# Fitting a nanobody to a bacterial glutathione S-transferase domain

An arginine on one of the target's helices was the most distinctive residue of this site, contacted by both CDR2 and CDR3 of the starting nanobody. The target was a glutathione S-transferase domain-containing protein from Pseudomonadota. All structures here came from modelling, and all effects on binding were predicted from those structures rather than measured.

Target sequence: MTIRFYDLVGTDQRRMSPYGWRVRMALAHKGLDSEWVPVRFTDKEIIGFSGQKLVPVLVDGDTTIHDSWAIVNHLETAYPDRPSIFGDSGGKALAEFVMHWTNTQVHPHLIKLILGDVFRIVLPEDQSYFRESREKRFGMTLEAFTDQSPERLAAFRAALEPMRLCLASRPYLAGAAPSYADYALFGSLQWARCGSPLKLLDPSDPLYGWRQRLLESFDGMPGKAVGFAA

Starting nanobody: QVQLQESGGGLVQPGGSLRLSCAASGSTYPLFAMGWYRQVPGKERELVATILIDGTTAFADSARGRFTISRGNAKNTVYLQMNNLKPEDTAVYYCWSDRDGIFSPETWGQGTQVTVSS

This is the structural model for those sequences.
Amino acid sequence: MTIRFYDLVGTDQRRMSPYGWRVRMALAHKGLDSEWVPVRFTDKEIIGFSGQKLVPVLVDGDTTIHDSWAIVNHLETAYPDRPSIFGDSGGKALAEFVMHWTNTQVHPHLIKLILGDVFRIVLPEDQSYFRESREKRFGMTLEAFTDQSPERLAAFRAALEPMRLCLASRPYLAGAAPSYADYALFGSLQWARCGSPLKLLDPSDPLYGWRQRLLESFDGMPGKAVGFAA
Amino acid sequence: QVQLQESGGGLVQPGGSLRLSCAASGSTYPLFAMGWYRQVPGKERELVATILIDGTTAFADSARGRFTISRGNAKNTVYLQMNNLKPEDTAVYYCWSDRDGIFSPETWGQGTQVTVSS
């Protein structure tokens, strides 16, 4: 039975969610076939069966799971004969830390850098909702909220320093092979590549090479996704 | 599911002060944005103040200079200090939150009444 994966869609079938990308990488890591079911901002009824309004949502047989962390833990438990998403028990703790670090220390800079660009790749029928809801939430226009100044970009790049230092001695956070620890940050960078032409990483940054390796992973699945040139 | 509980509302004379508090439960990590809206009977809810996880704030013009907002990220608490209150500040004040700043729906508290009357 095919796994169904409900996640946001933008123009040209863009996959426009950092959390969705974390799940996409986990599914690919497990070698699991899935059917993407596109979800629009203004059509959340398509996931009403999940009892809530957030994406991503995964349906695996009779099991419905929402929240990207819960989804990847389900995949690890339900498919123990497939490659581990985390590796050993230490790998899961590392991944959880990187997820919280990304969400709390990286996303605030990233959202301010690219939200205005993301607006432009939202489906036309969703754009009024997107602008109105975000401007109401933040108390300012999307244009005032978005800050692509050299100072903001430098702050974003500085926030990545702990990960940059770790990757100086190994190709992935947990060692020789990628794991969910890598996908936790990569999902956010992939969201940015899909949604914004802004060059977030200098080509000389070790993170640039690390991201290129992940874009080429799984037969190039992440790199083939519609987005901007890195 | 995130749940928000307000406290600190009440009756105050013009020129007085109140401190509103809100505690979030049901989240194992800091919420991206928290804040306060208010609603005067017969009108739509309006933003009073917002504070992001990184400390960035925004205020409605009517609140700027008189109100301050702060938060405790570890416990997902948000506070609104309201000074020099005026009769036009009379409203139901709602705590509000946004989990991830990207795609999550808003969460609202039950509201707490603030009445400024001599």

Residues are numbered sequentially along each chain, not by an antibody scheme, which makes that arginine target Arg137. Each trial was compared with the parent sequence, meaning the best design up to that point.

## CDR2 and CDR3 across the site

Changing binder Ala58 to Gly probably made no difference to predicted binding. This CDR2 alanine had rested against target Gly139, whereas glycine only grazed the stretch from Phe138 to Met140. The methyl group apparently contributed little, and the parent sequence kept its alanine.

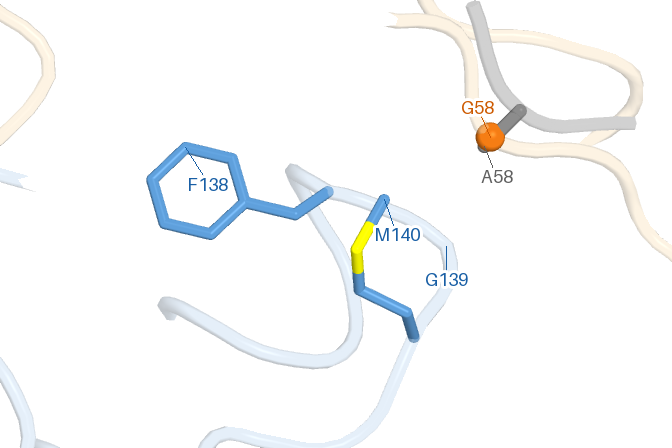
Binder Ala58 to Gly, with the old side chain in gray, the new residue in orange and target Phe138, Gly139 and Met140 in blue. Each close-up shows one of several predicted models, with close polar atoms joined by dashes; the text goes by what most predictions agree on, which may be fewer bonds.

With binder Pro105 changed to Trp, modelled affinity held steady. The CDR3 proline had lain against target Leu54, and tryptophan reached target Lys53 as well. Elsewhere, binder Leu47 met target Gly139, but the backbone of binder Ser104 lost its hydrogen bond to target Arg137. Gains and losses may have cancelled, and the change was not kept.

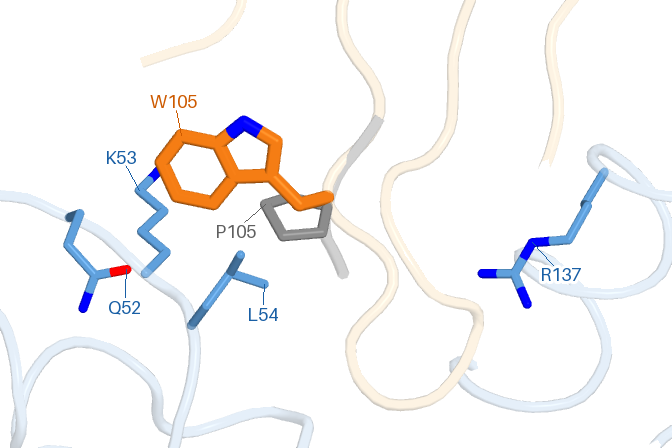
Binder Pro105 to Trp, shown with target Gln52, Lys53, Leu54 and Arg137.

Against the parent sequence, the binder's Ile53 to His variant lost on predicted affinity. Isoleucine in CDR2 had covered target Thr104 and Pro108, while histidine merely brushed the proline, and some CDR3 packing disappeared too. A flat, polar ring probably suited this helical surface less well than an aliphatic side chain. Ile53 stayed.

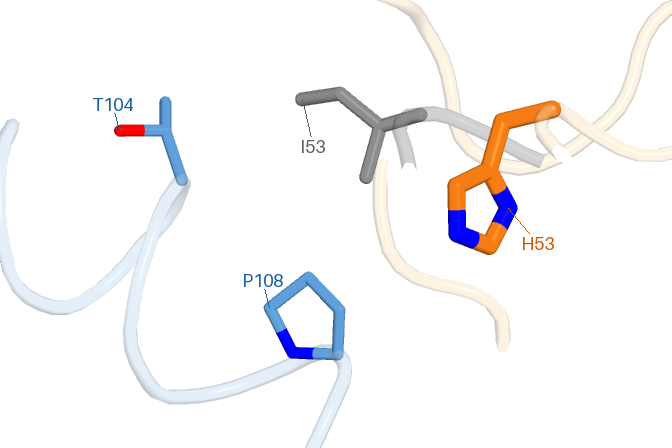
Binder Ile53 to His beside target Thr104 and Pro108.

In this binder, Arg99 to Asn did not appreciably alter computed binding. The CDR3 arginine had formed a salt bridge with target Asp67, and asparagine leaned on target Leu54 instead. Either the bridge was worth little, as is common near solvent, or the new contact made up for it. The parent sequence retained Arg99.

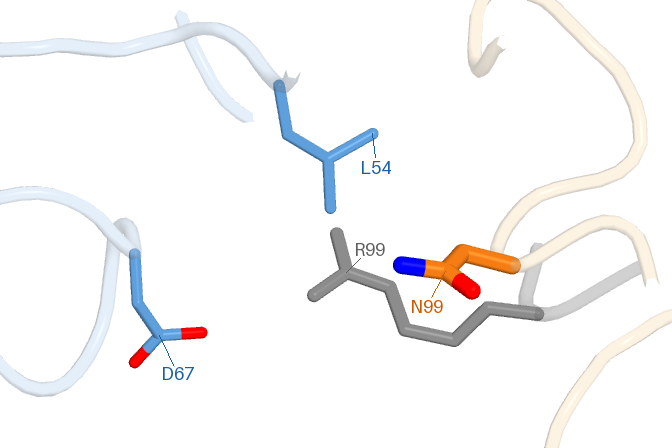
Binder Arg99 to Asn, with target Leu54 and Asp67.

Changing binder Phe103 to Lys probably improved binding, going by the prediction. This CDR3 phenylalanine had sat among target Leu8, Met16, Ser17, Pro18, Phe41 and Trp191. Lysine kept the Phe41 contact and hydrogen-bonded to the backbone of target Asp43, a pairing that suits its hydrocarbon stem and charged tip.

The nanobody also shifted. Binder Tyr29 gained a hydrogen bond to target Asp67, and binder Phe32 traded target Phe138 for Arg137, so the benefit may have come partly from the new pose. Lys103 was carried forward.

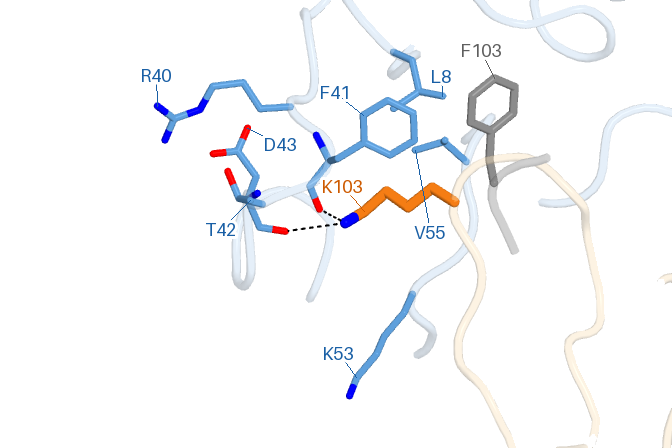
Binder Phe103 to Lys among target residues including Leu8, Phe41, Asp43 and Lys53.

## CDR2 at target Lys112 and Phe145

With binder Asp54 changed to Asn, predicted affinity went down. Both side chains touched target Pro108, but only aspartate formed a salt bridge with target Lys112. Binder Thr56 also lost its hold on that lysine, and binder Leu52 came away from target Phe145. Because the two side chains are so alike in shape, the missing charge was the likely cause. Asp54 was retained.

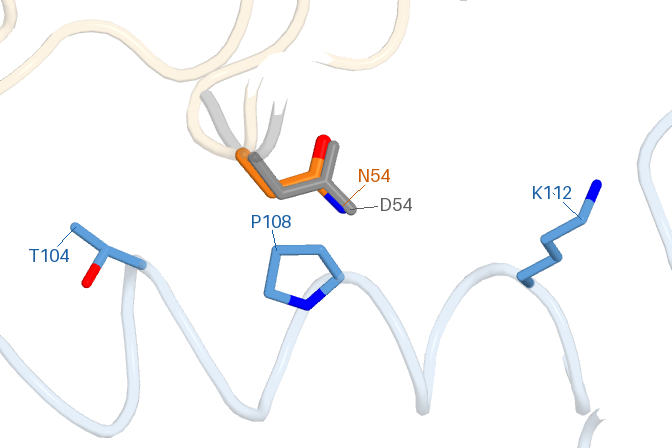
Binder Asp54 to Asn near target Thr104, Pro108 and Lys112.

The binder's Leu52 to Val variant lost to the parent sequence on modelled affinity. Leucine had spanned target Phe138 and Phe145, whereas valine reached only Phe138. Binder Phe32 regained contact with target Phe138, but that did not compensate. The position seemed to need leucine's length to cover both rings, and valine was dropped.

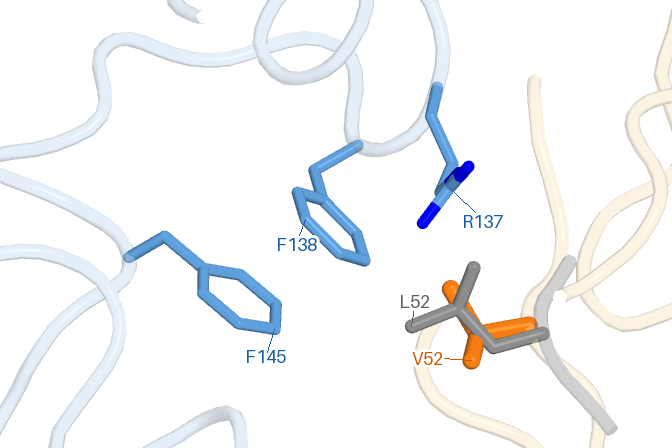
Binder Leu52 to Val, with target Arg137, Phe138 and Phe145.

## Hydrogen bonds from the three loops

In this binder, Gly101 to Ser left predicted binding about the same. The backbone of this CDR3 glycine had hydrogen-bonded to target Arg134 and Arg137. Serine gave up those bonds and settled against target Leu54, which binder Pro105 no longer touched. The contacts did not explain why this cost so little. Glycine remained in the parent sequence.

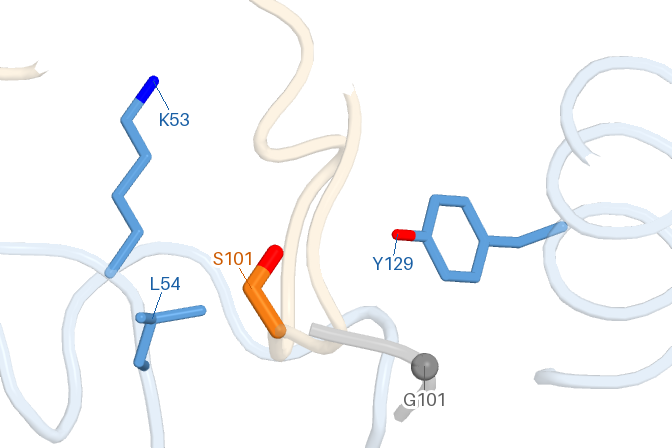
Binder Gly101 to Ser near target Lys53, Leu54 and Tyr129, with the old binder laid onto the new pose.

Changing binder Tyr29 to Leu probably impaired binding, and the predicted loss was large. The CDR1 tyrosine had hydrogen-bonded to target Asp67 while lying against that residue, Trp69, Met99 and His100. Leucine held on to His100 alone. It has neither the broad ring nor the hydroxyl, and this trial could not tell which mattered more. Tyr29 was kept.

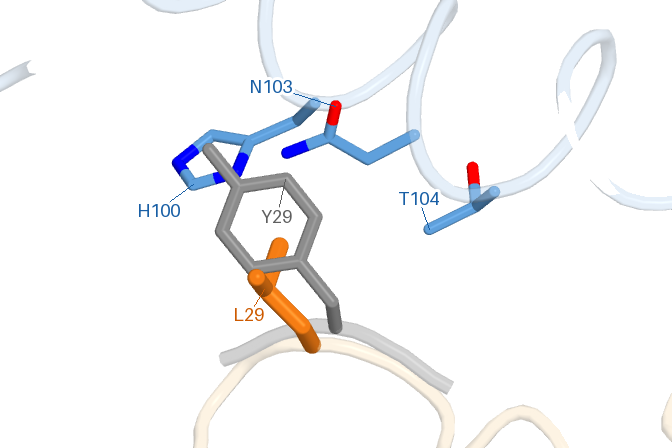
Binder Tyr29 to Leu beside target His100, Asn103 and Thr104, with the old binder overlaid on the new pose.

When binder Thr56 was changed to Asn, computed affinity fell. Threonine in CDR2 had both pressed against target Lys112 and hydrogen-bonded to it, but asparagine hardly made contact. An amide can accept a hydrogen bond too, so the difficulty was presumably its geometry. The change was discarded.

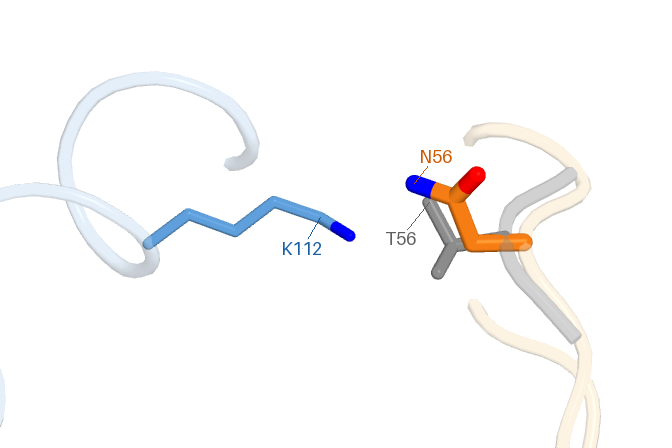
Binder Thr56 to Asn next to target Lys112.

## The base and tip of CDR3

Against the parent sequence, the binder's Trp96 to Ile variant won on predicted affinity. Tryptophan had contacted target Lys136 and Arg137, and isoleucine kept only Lys136. The pose moved, taking binder Phe32 from target Arg137 onto Phe138 and Phe145, and switching the hydrogen bond of binder Tyr29 from target Asp67 to His100. Removing bulk at the base of the loop may have let the other loops seat better. Ile96 joined Lys103 in the parent sequence.

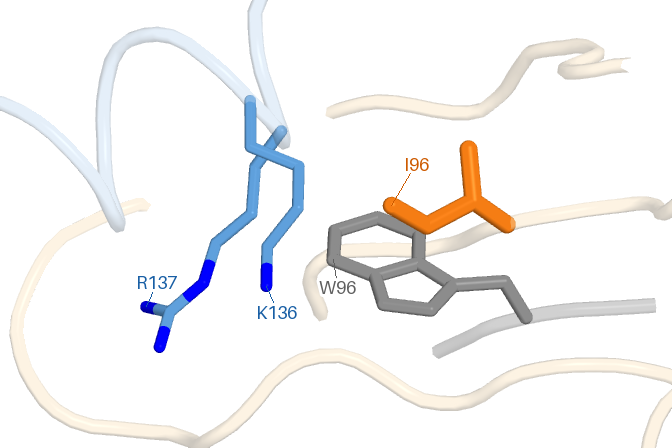
Binder Trp96 to Ile, with target Lys136 and Arg137.

In this binder, Ile102 to Asn reduced modelled binding. Isoleucine had occupied a largely hydrophobic pocket formed by target Pro18, Tyr19, His107, Ile111 and Trp191. Asparagine preserved the backbone hydrogen bond to target Arg134 but left the pocket, touching target Leu8 and hydrogen-bonding to Ser17. The pose shifted as well, undoing the CDR1 contacts just gained. A new polar bond was apparently poor payment for the lost nonpolar packing, so Ile102 stayed.

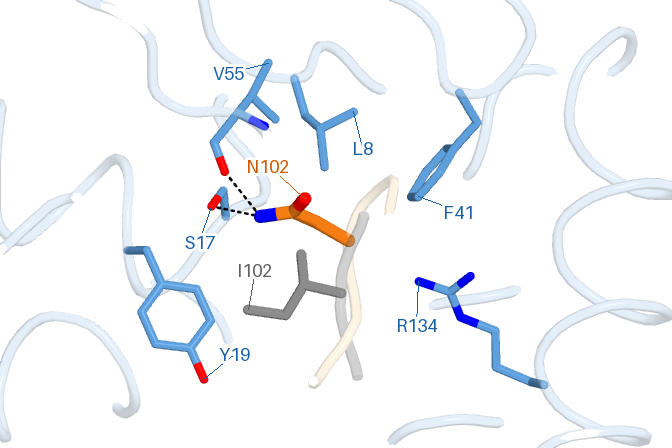
Binder Ile102 to Asn among target residues including Leu8, Ser17, Tyr19 and Arg134, with the old binder laid onto the new pose.

## Around target Pro108 and Phe145

Changing binder Asp54 to Trp probably weakened binding, by a wide predicted margin. By now the aspartate formed salt bridges with both target Lys112 and Arg152. Tryptophan replaced them with packing against target Pro108, Lys112 and Phe145, and binder Thr56 lost its hydrogen bond to the lysine. Together with the asparagine trial, this suggested that added surface could not stand in for the negative charge. The aspartate remained.

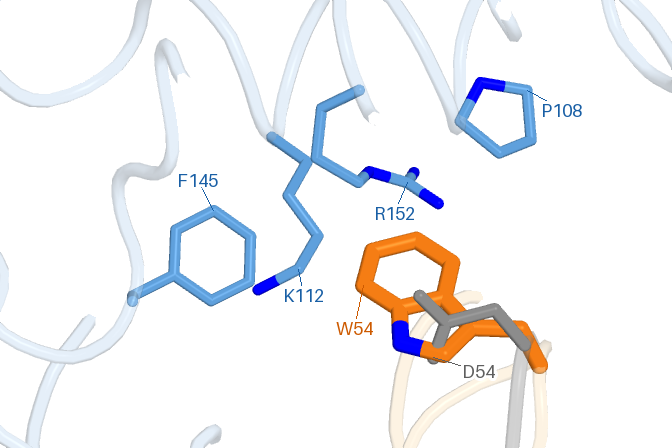
Binder Asp54 to Trp, shown with target Pro108, Lys112, Phe145 and Arg152.

With binder Phe32 changed to Leu, predicted affinity went up. The CDR1 phenylalanine had touched target Pro108, Ile111, Phe138 and Phe145, while leucine retained just Ile111 and Phe138. However, binder Ala33 and Asp98 closed in on target Phe138, and the backbone of binder Asp100 hydrogen-bonded to target His107.

The smaller side chain may have let its neighbours fit more closely, outweighing losses that included the bond from binder Thr56 to target Lys112. Leu32 was carried forward.

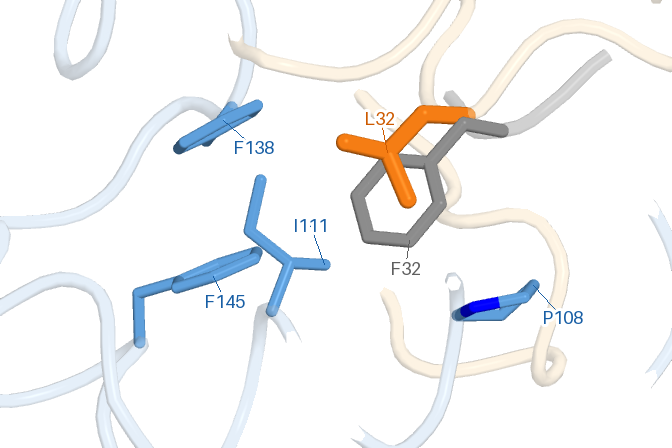
Binder Phe32 to Leu among target Pro108, Ile111, Phe138 and Phe145.

## CDR3 beside the target's Leu54 loop

Against the parent sequence, the binder's Gly101 to Thr variant lost heavily on computed affinity. Glycine's backbone bond to target Arg134 disappeared. Threonine instead contacted target Leu8, Phe41, Leu54 and Val55, and hydrogen-bonded to the backbones of Lys53 and Val55. Meanwhile the nanobody shifted, and binder Tyr29 lost its hydrogen bonds to target His100 and Asn103.

Serine had been tolerated in an earlier parent sequence despite also losing the Arg134 bond. The likelier problem was therefore threonine's branched side chain displacing the binder, although the different background may have contributed. Gly101 was kept.

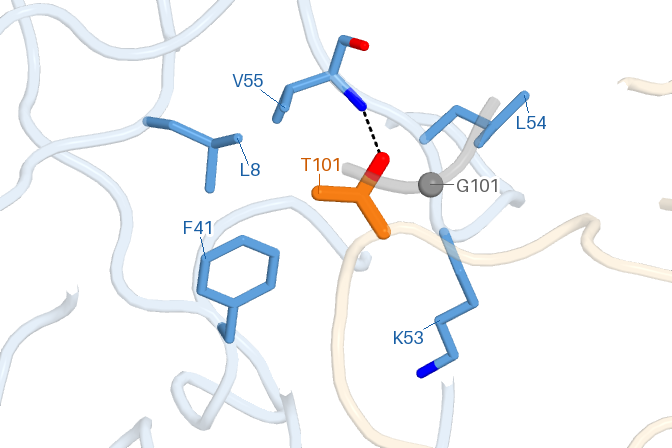
Binder Gly101 to Thr with target Leu8, Phe41, Lys53, Leu54 and Val55, the old binder being overlaid on the new pose.

## The interface as a whole

The best design combined Phe32 to Leu, Trp96 to Ile and Phe103 to Lys. It was predicted to bind far better than the starting nanobody, and its interface was modelled with confidence.

Final nanobody: QVQLQESGGGLVQPGGSLRLSCAASGSTYPLLAMGWYRQVPGKERELVATILIDGTTAFADSARGRFTISRGNAKNTVYLQMNNLKPEDTAVYYCISDRDGIKSPETWGQGTQVTVSS

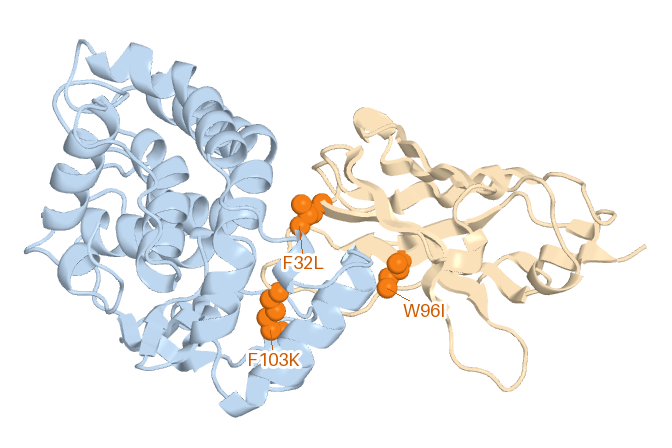
The whole final complex, with the target in pale blue, the binder in pale orange and the side chains that differ from the start as orange spheres.

The predictions favored an anchor in each binder loop. In CDR1 it was Tyr29, whose ring and hydroxyl suited target His100 and Asn103. In CDR2 it was a negative charge at position 54, facing target Lys112 and Arg152, supported by aliphatic Leu52 on target Phe138 and Phe145 and Ile53 on target Pro108. In CDR3 it was hydrophobic Ile102 against target Pro18, Tyr19 and Trp191. Binder Asp98 paired with target Arg137 in both the starting and final models, though no trial tested it.

Around those anchors, the predictions preferred leucine at binder position 32, isoleucine at 96 and lysine at 103 to the original aromatic residues. They disfavored removing the charge at 54, shortening Leu52, swapping Tyr29 for leucine or Thr56 for asparagine, putting polar side chains at 53 or 102, and placing threonine at 101. Extra contacts at a changed residue were a poor guide on their own, and had to be weighed against how the rest of the nanobody sat on the target.